# A helical minibinder against ribosomal protein S7

Our target is ribosomal protein S7 from Streptophytina, a component of the small ribosomal subunit. The site we are looking at combines a mostly hydrophobic patch of strand and loop with a helical stretch near the C-terminus, where charged residues give way to a pair of tryptophans.

Here is the target: MTHSILSLIHELNPNQKALIHKFVNILMTQGKKTKSRQILFQTIEVLRESLPPSDEKDKHKPTQITIDYLFQAISNVQPLLEVKKIRIAGSTQWIPSTISVNRQQTLAIRWILEAAKKRPSVRVSFPDRSKGTRFSHKLAAEILEASKKTGFARKKRDELHKLAEANRSFSHYRWWSL

And here is the starting binder, 63 residues long: SLKERAEILMLFAMLELERMEDEKDKRAMVELIEKIEKVLNGPPTKEEVKEFVREFDEILNSN

This is the structural model for those sequences.
């Protein structure tokens, strides 16, 4: 365990490292990155234990596979479209708008954390140590669901897209015009 | 911009593709997405964007 997640983080590409740092920063409530890192590491460990053992003979890097679930969860929750309010010919209209990648990732992570906080508490038959440990279990559960395109965080993303789709009118609003 | 409008259309096409079941419609939508992607950074002309919109609407209305 001593070299597990920290050595994996050093092997990630620059974009993946940046995303992990963003996740830690959003977790941070008082600027104590070490505590937020501990929560994330515990979450990844809980998630790894929740995954079935590989029956494949590839015993290398089960932590890598677990990290891939985290990246997939964030990707699945990232919203691509939202609506913005504009004024056209004296009336107010809602039109679809893109979202920058940086903001997409921030929103996705926030929604995952918010959804995890709202999950009902579960009894842990093993040592019931702290709020951090229980939160790590909730967060791992939300991450697993989001990786499968389900869960409350994914639902928030889908609701935003449904709103954008409801305002998709190519013939009525002339927003195609320059 | 025309680039942004083409990008929004491509994103709508990708969202529709996730829930489409008809293989002919799915193939038509994939082809549309590929067309948009090829010109997105160029950027597309006004006529190209108008044609992409027509193709998108035809796929959705083909039943």
């Amino acid at each position: 365990m001593t070299h597990s997640i920290l050595s994996l983080i050093h092997e990630l590409n620059p974009n993946q490292k940046a995303l992990i740092h963003k996740f830690v920063n959003i977790l941070m409530t008082q600027g104590k990155k070490t505590k937020s890192r501990q929560i994330l590491f515990q979450t990844i460990e809980v998630l790894r234990e929740s995954l079935p053992p590989s029956d494949e003979k590839d015993k290398h890097k089960p932590t890598q596979i677990t990290i891939d679930y985290l990246f997939q969860a964030i990707s699945n929750v990232q919203p691509l479209l939202e609506v913005k309010k504009i004024r056209i010919a004296g009336s107010t209209q809602w039109i679809p708008s893109t979202i920058s990648v940086n903001r997409q990732q921030t929103l996705a992570i926030r929604w995952i954390l918010e959804a995890a906080k709202k999950r009902p508490s579960v009894r842990v038959s093993f040592p019931d140590r702290s709020k951090g440990t229980r939160f790590s279990h909730k967060l791992a559960a939300e991450i697993l669901e989001a990786s499968k395109k389900t869960g409350f965080a994914r639902k928030k993303r889908d609701e935003l897209h449904k709103l954008a789709e409801a305002n998709r009118s190519f013939s009525h609003y002339r927003w195609w015009s320059l | 911009s025309l680039k942004e409008r083409a990008e929004i259309l491509m994103l709508f096409a990708m969202l529709e593709l996730e829930r489409m079941e008809d293989e002919k419609d799915k193939r038509a939508m994939v082809e549309l997405i590929e067309k948009i992607e090829k010109v997105l950074n160029g950027p597309p002309t006004k006529e190209e964007v108008k044609e992409f919109v027509r193709e998108f609407d035809e796929i959705l209305n083909s039943n």

Every structure and outcome we discuss comes from a structural model, so these effects are plausible predictions that no experiment has checked.

The binder meets the target mainly through helices 1 and 3. At each step, we make one or two mutations in the parent sequence, meaning the best design so far, and compare the variant with it.

## Helix 1 and the target's His161

Step 1 is L15Y+E16Q, and its predicted outcome is a less stable complex. In the parent sequence, binder Leu15 packs against target His161, while binder Glu16 forms a salt bridge with target Arg168 but sits close to the like-charged Glu165. Glutamine would remove both the attraction and the repulsion, and tyrosine adds a bulky ring. The model cannot place this variant reliably, so we have no new contacts to read and cannot separate the mutations.

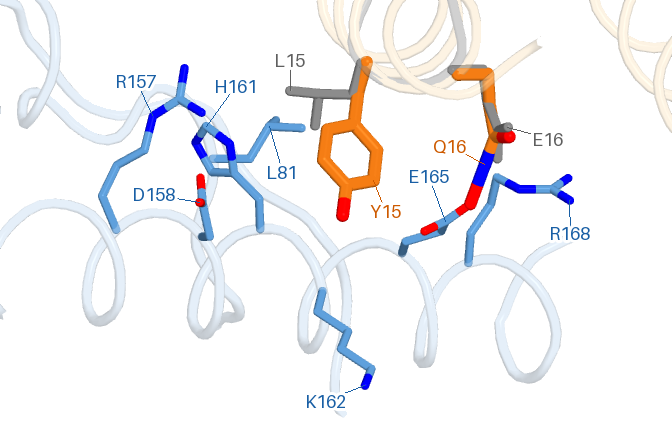
L15Y+E16Q near target His161, Glu165 and Arg168, with old side chains in gray, new ones in orange and target residues in blue. Here and below, any dashes link polar atoms that lie close in one sampled model; the text goes by what most predictions agree on, which may be fewer bonds.

In step 2, the E7K+L15Y variant is expected to show much weaker binding than the parent sequence. Binder Glu7, on helix 1, only grazes target Thr98, and lysine reverses its charge. Again there is no dependable pose. Tyr15 is common to both variants so far, which makes it a suspect, although we have not seen it alone.

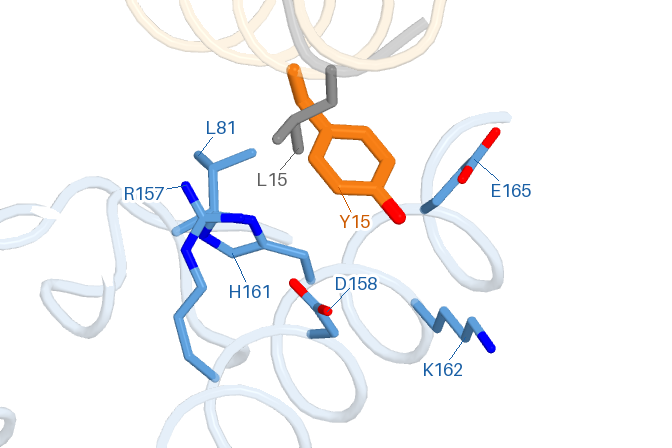
L15Y with target Leu81, Arg157, His161 and Glu165.

## Helix 3, Arg168 and Trp176

Step 3 is F56A, and the model suggests that this variant binds less strongly than the parent sequence. Binder Phe56 lies against target Arg168. An aromatic ring is a good partner for arginine's long chain and flat, charged tip, and alanine offers little of that surface. The pose becomes uncertain, so the ring probably supports this contact, the binder's own fold, or both.

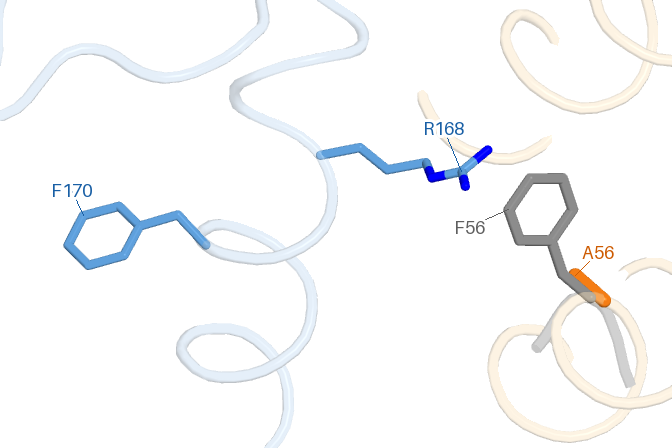
F56A with target Arg168 and Phe170.

In step 4, V49D appears detrimental to predicted binding. Binder Val49 packs against target Trp176. Aspartate puts a negative charge beside that largely nonpolar ring, where shedding water is likely to be costly. With no reliable placement for the variant, that remains an inference.

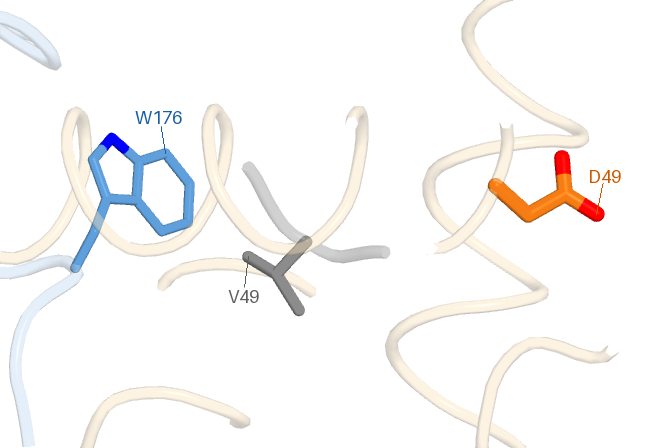
V49D beside target Trp176, with the variant overlaid on the parent's pose.

## Along helix 1 and across to helix 3

With E4L+L15A, step 5, the binder is predicted to hold the target far less tightly. Binder Glu4 only brushes target Ser97 and Thr98, whereas alanine at position 15 removes most of the side chain that meets His161. No convincing pose emerges. Lost packing is a reasonable explanation, but Leu4 may share the responsibility.

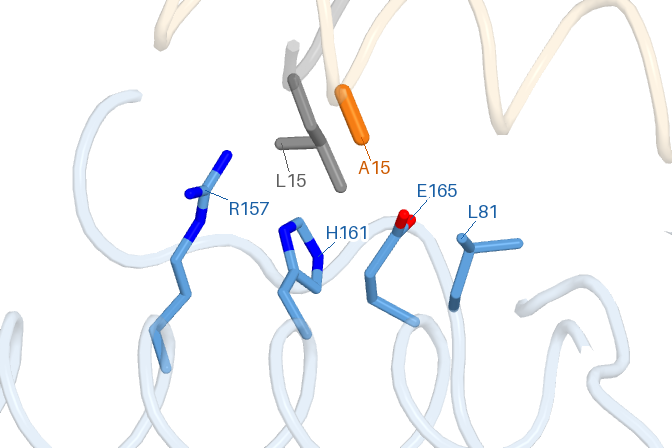
L15A with target Leu81, Arg157, His161 and Glu165.

Step 6 is L15Y alone, and the modelled complex is much looser than with the parent sequence. Replacing the leucine against target His161 is enough to leave the pose unresolved, perhaps because tyrosine is too long and rigid for the space. This could account for steps 1 and 2. The penalty is smaller with E16Q present, though we have no contacts to tell us why.

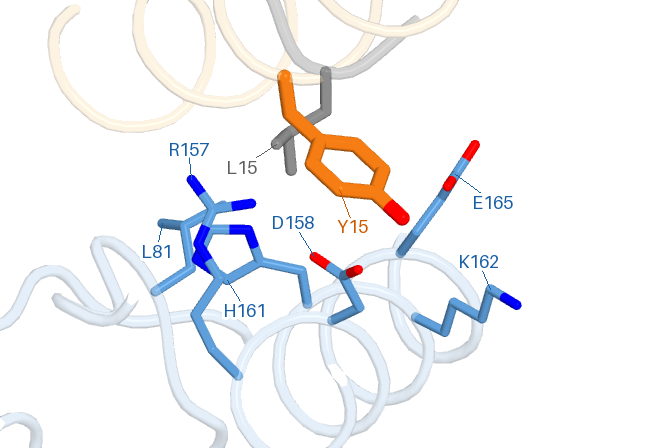
L15Y among target Leu81, Arg157, Asp158, His161, Lys162 and Glu165.

Step 7 is R19K+V49M, which is predicted to stabilize the complex. Binder Lys19 keeps the salt bridge that arginine makes with target Glu165. Met49 has no steady target contact, where valine meets Trp176. Elsewhere on helix 3, Val53 also loses Trp176, while Asp57 gains a hydrogen bond to target Tyr173. The helix may be settling differently, but these contacts do not clearly explain the gain, and we cannot credit either mutation alone. Both enter the parent sequence.

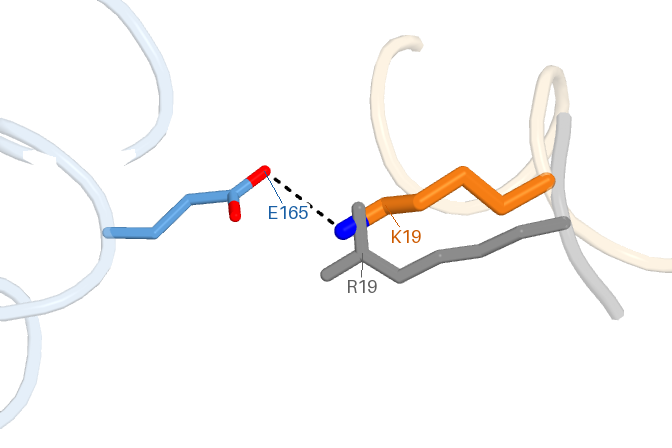
R19K with target Glu165.

In step 8, the I8T+E16L variant is predicted to show far weaker binding than this new parent. Binder Ile8 packs against target Leu81 and Pro96, and threonine is smaller and more polar. Leu16 gives up the salt bridge to target Arg168 and puts a nonpolar group among charges. Either could hurt, and the model finds no trustworthy pose to help us choose.

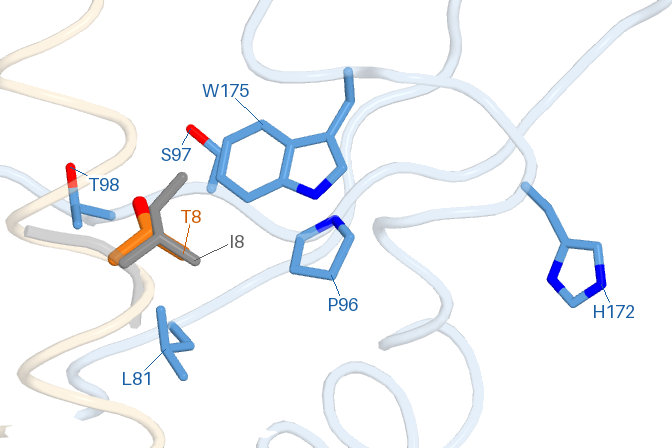
I8T with target Leu81, Pro96, Thr98 and Trp175.

Step 9 is L15I, and in the model it seems to bind more strongly than the parent sequence. Binder Ile15 retains target His161 and also reaches Leu80 and Leu81. Isoleucine has the same volume as leucine but branches closer to the backbone, so shape is the likely advantage. That fits the poor showing of the larger tyrosine and, less directly, the smaller alanine. Notice that the gain comes even though binder Glu16 loses its salt bridge to Arg168. We carry L15I forward.

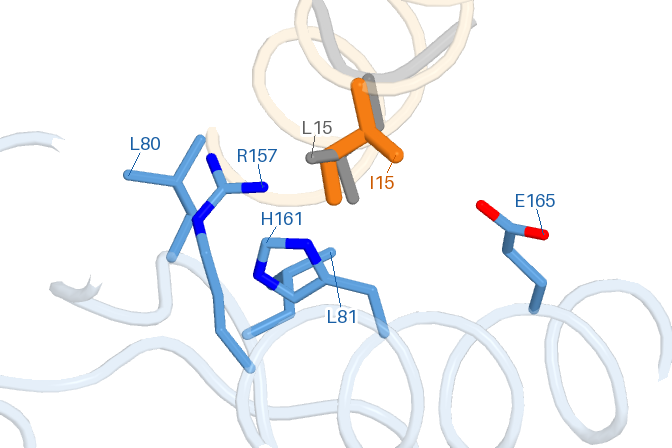
L15I with target Leu80, Leu81 and His161.

## The target's C-terminus and the Leu81 patch

In step 10, R5I+F12H appears strongly detrimental to predicted binding. Binder Arg5 hydrogen-bonds to the backbone of target Trp175 and packs against Trp175 and Trp176. Binder Phe12 spans the site, touching target Leu81, Pro96, Ala164, Glu165 and Arg168. Isoleucine cannot make that hydrogen bond, and histidine is smaller and more polar than phenylalanine. The variant has no settled pose, and we cannot divide the loss between them.

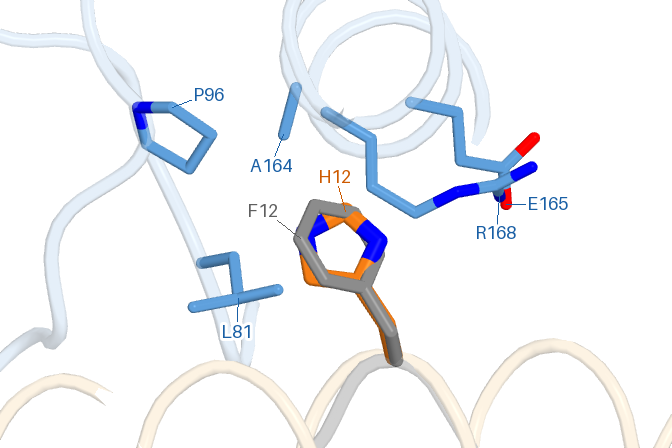
F12H with target Leu81, Pro96, Ala164, Glu165 and Arg168, the variant overlaid on the parent's pose.

With R5P, step 11, the binder is expected to hold the target more tightly. Binder Pro5 gives up arginine's hydrogen bond and its Trp176 contact, and packs against target Trp175 and Leu178. Around it, binder Leu2 picks up Leu178, Met49 picks up Trp175, and Lys46 hydrogen-bonds to the backbone of Trp176. Proline is usually tolerated at the start of a helix, and its compact ring may let the target's C-terminus nestle against both binder helices. Losing Arg5's hydrogen bond therefore seems an unlikely explanation for step 10. R5P joins the parent sequence.

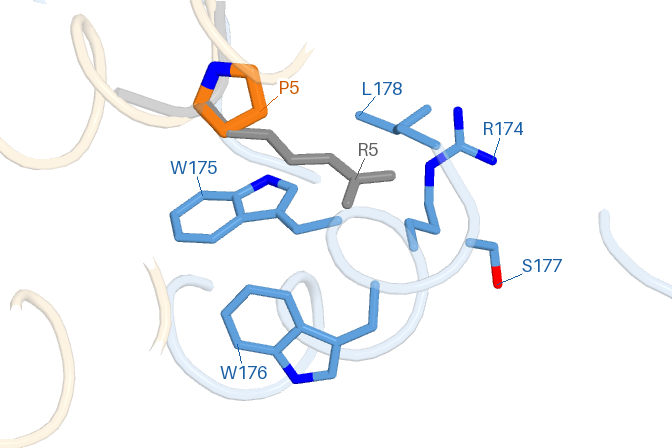
R5P with target Trp175, Trp176 and Leu178.

Step 12 is F12L+I15L, and the predicted complex is far looser than with the parent sequence. Binder Leu12 keeps target Leu81, Glu165 and Arg168 but misses Pro96 and Ala164. Leu15 touches His161 and Glu165, letting go of Leu80 and Leu81. Farther away, binder Leu2 loses Trp175 and Leu178, and Pro5 loses Leu178. Poorer packing in the middle of helix 1 may be unseating its N-terminal end.

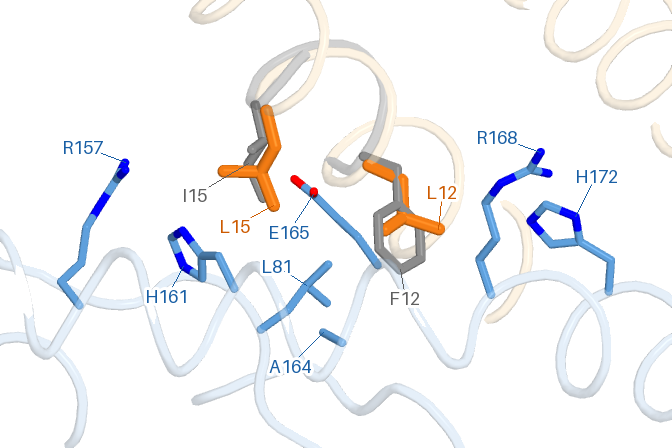
F12L+I15L with target Leu81, His161, Ala164, Glu165 and Arg168.

Step 13 is L11W+E18Y, with a predicted outcome of sharp destabilization. In the parent sequence, binder Leu11 rests on target Leu80 and Leu81, and binder Glu18 forms salt bridges with Arg154 and Arg157. Tryptophan may crowd the leucines, and tyrosine removes the charge that pairs with the arginines. The model cannot position this variant with confidence, so either or both may be responsible.

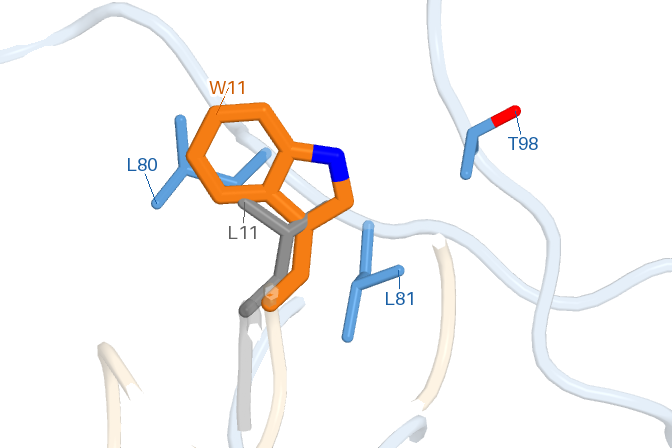
L11W with target Leu80, Leu81 and Thr98.

In step 14, F12L alone is expected to show weaker binding than the parent sequence. Binder Leu12 contacts target Leu81 and Glu165, but loses Pro96, Ala164 and Arg168. Hydrophobicity is apparently not enough here, and the breadth of the phenyl ring seems to matter. The drop is milder than in step 12, which supports a separate contribution from Ile15.

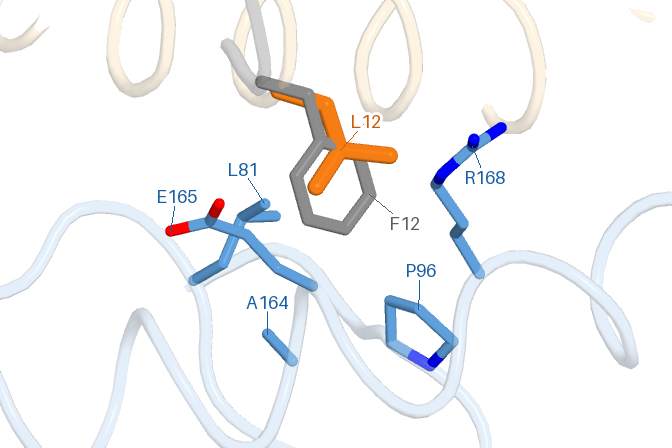
F12L with target Leu81, Pro96, Ala164, Glu165 and Arg168.

Step 15 is S1Y+P5M, and the prediction is that it binds less strongly than the parent sequence. Binder Ser1, in the N-terminal loop, just skims target Leu178, and tyrosine finds no lasting contact. Met5 keeps Trp175 but loses Leu178. Binder Leu2 loses both of those residues, and Val53 loses Trp175. This fits the idea that proline organizes this corner, although Tyr1 could also disturb it.

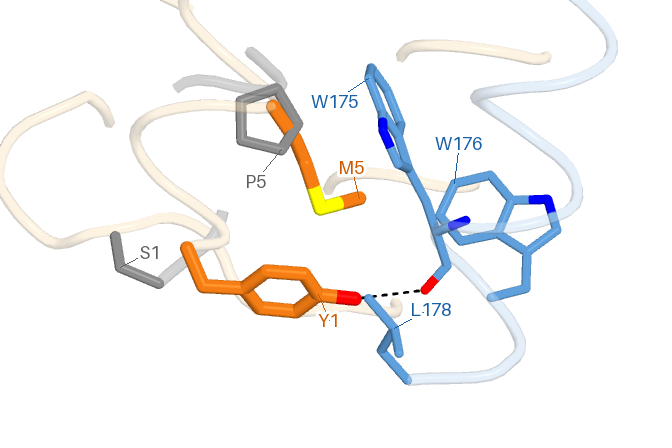
S1Y+P5M with target Trp175, Trp176 and Leu178.

## What this target wants from a binder

The best design is the one from step 11, carrying R5P+L15I+R19K+V49M. It is predicted to bind far better than the starting binder, and its interface is modelled with confidence.

Here is its sequence: SLKEPAEILMLFAMIELEKMEDEKDKRAMVELIEKIEKVLNGPPTKEEMKEFVREFDEILNSN

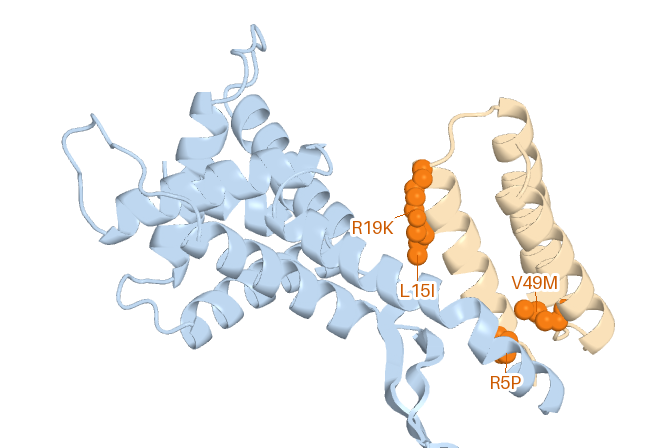
The whole final complex, with the target in pale blue, the binder in pale orange and side chains that differ from the start as orange spheres.

The predictions favor a closely fitted hydrophobic face on binder helix 1. Phe12 bridges the target's Leu81 and Pro96 to the helix bearing Arg168, and Ile15 links Leu80 and Leu81 to His161. Ile8 and Leu11 complete that face, although we only see them changed alongside other mutations.

At the target's C-terminus, the model prefers a compact Pro5, which packs with binder Leu2 against Trp175 and Leu178. From helix 3, Met49 and Val53 add nonpolar contact with the tryptophans, Lys50 lies against Trp176, and Lys46 hydrogen-bonds to its backbone. Position 56 favors its aromatic ring against target Arg168.

Complementary charges border this packing: binder Glu18 with target Arg154 and Arg157, Lys19 with Glu165, and Asp57 with Arg168. None is tested by a mutation of its own, and binder Glu16 remains near the like-charged Glu165.

The predictions argue against tyrosine at binder position 15, smaller side chains in place of Phe12 or Phe56, and a negative charge at position 49. Above all, they favor side chains whose shape fits the target's surface, even at the cost of an individual hydrogen bond or salt bridge.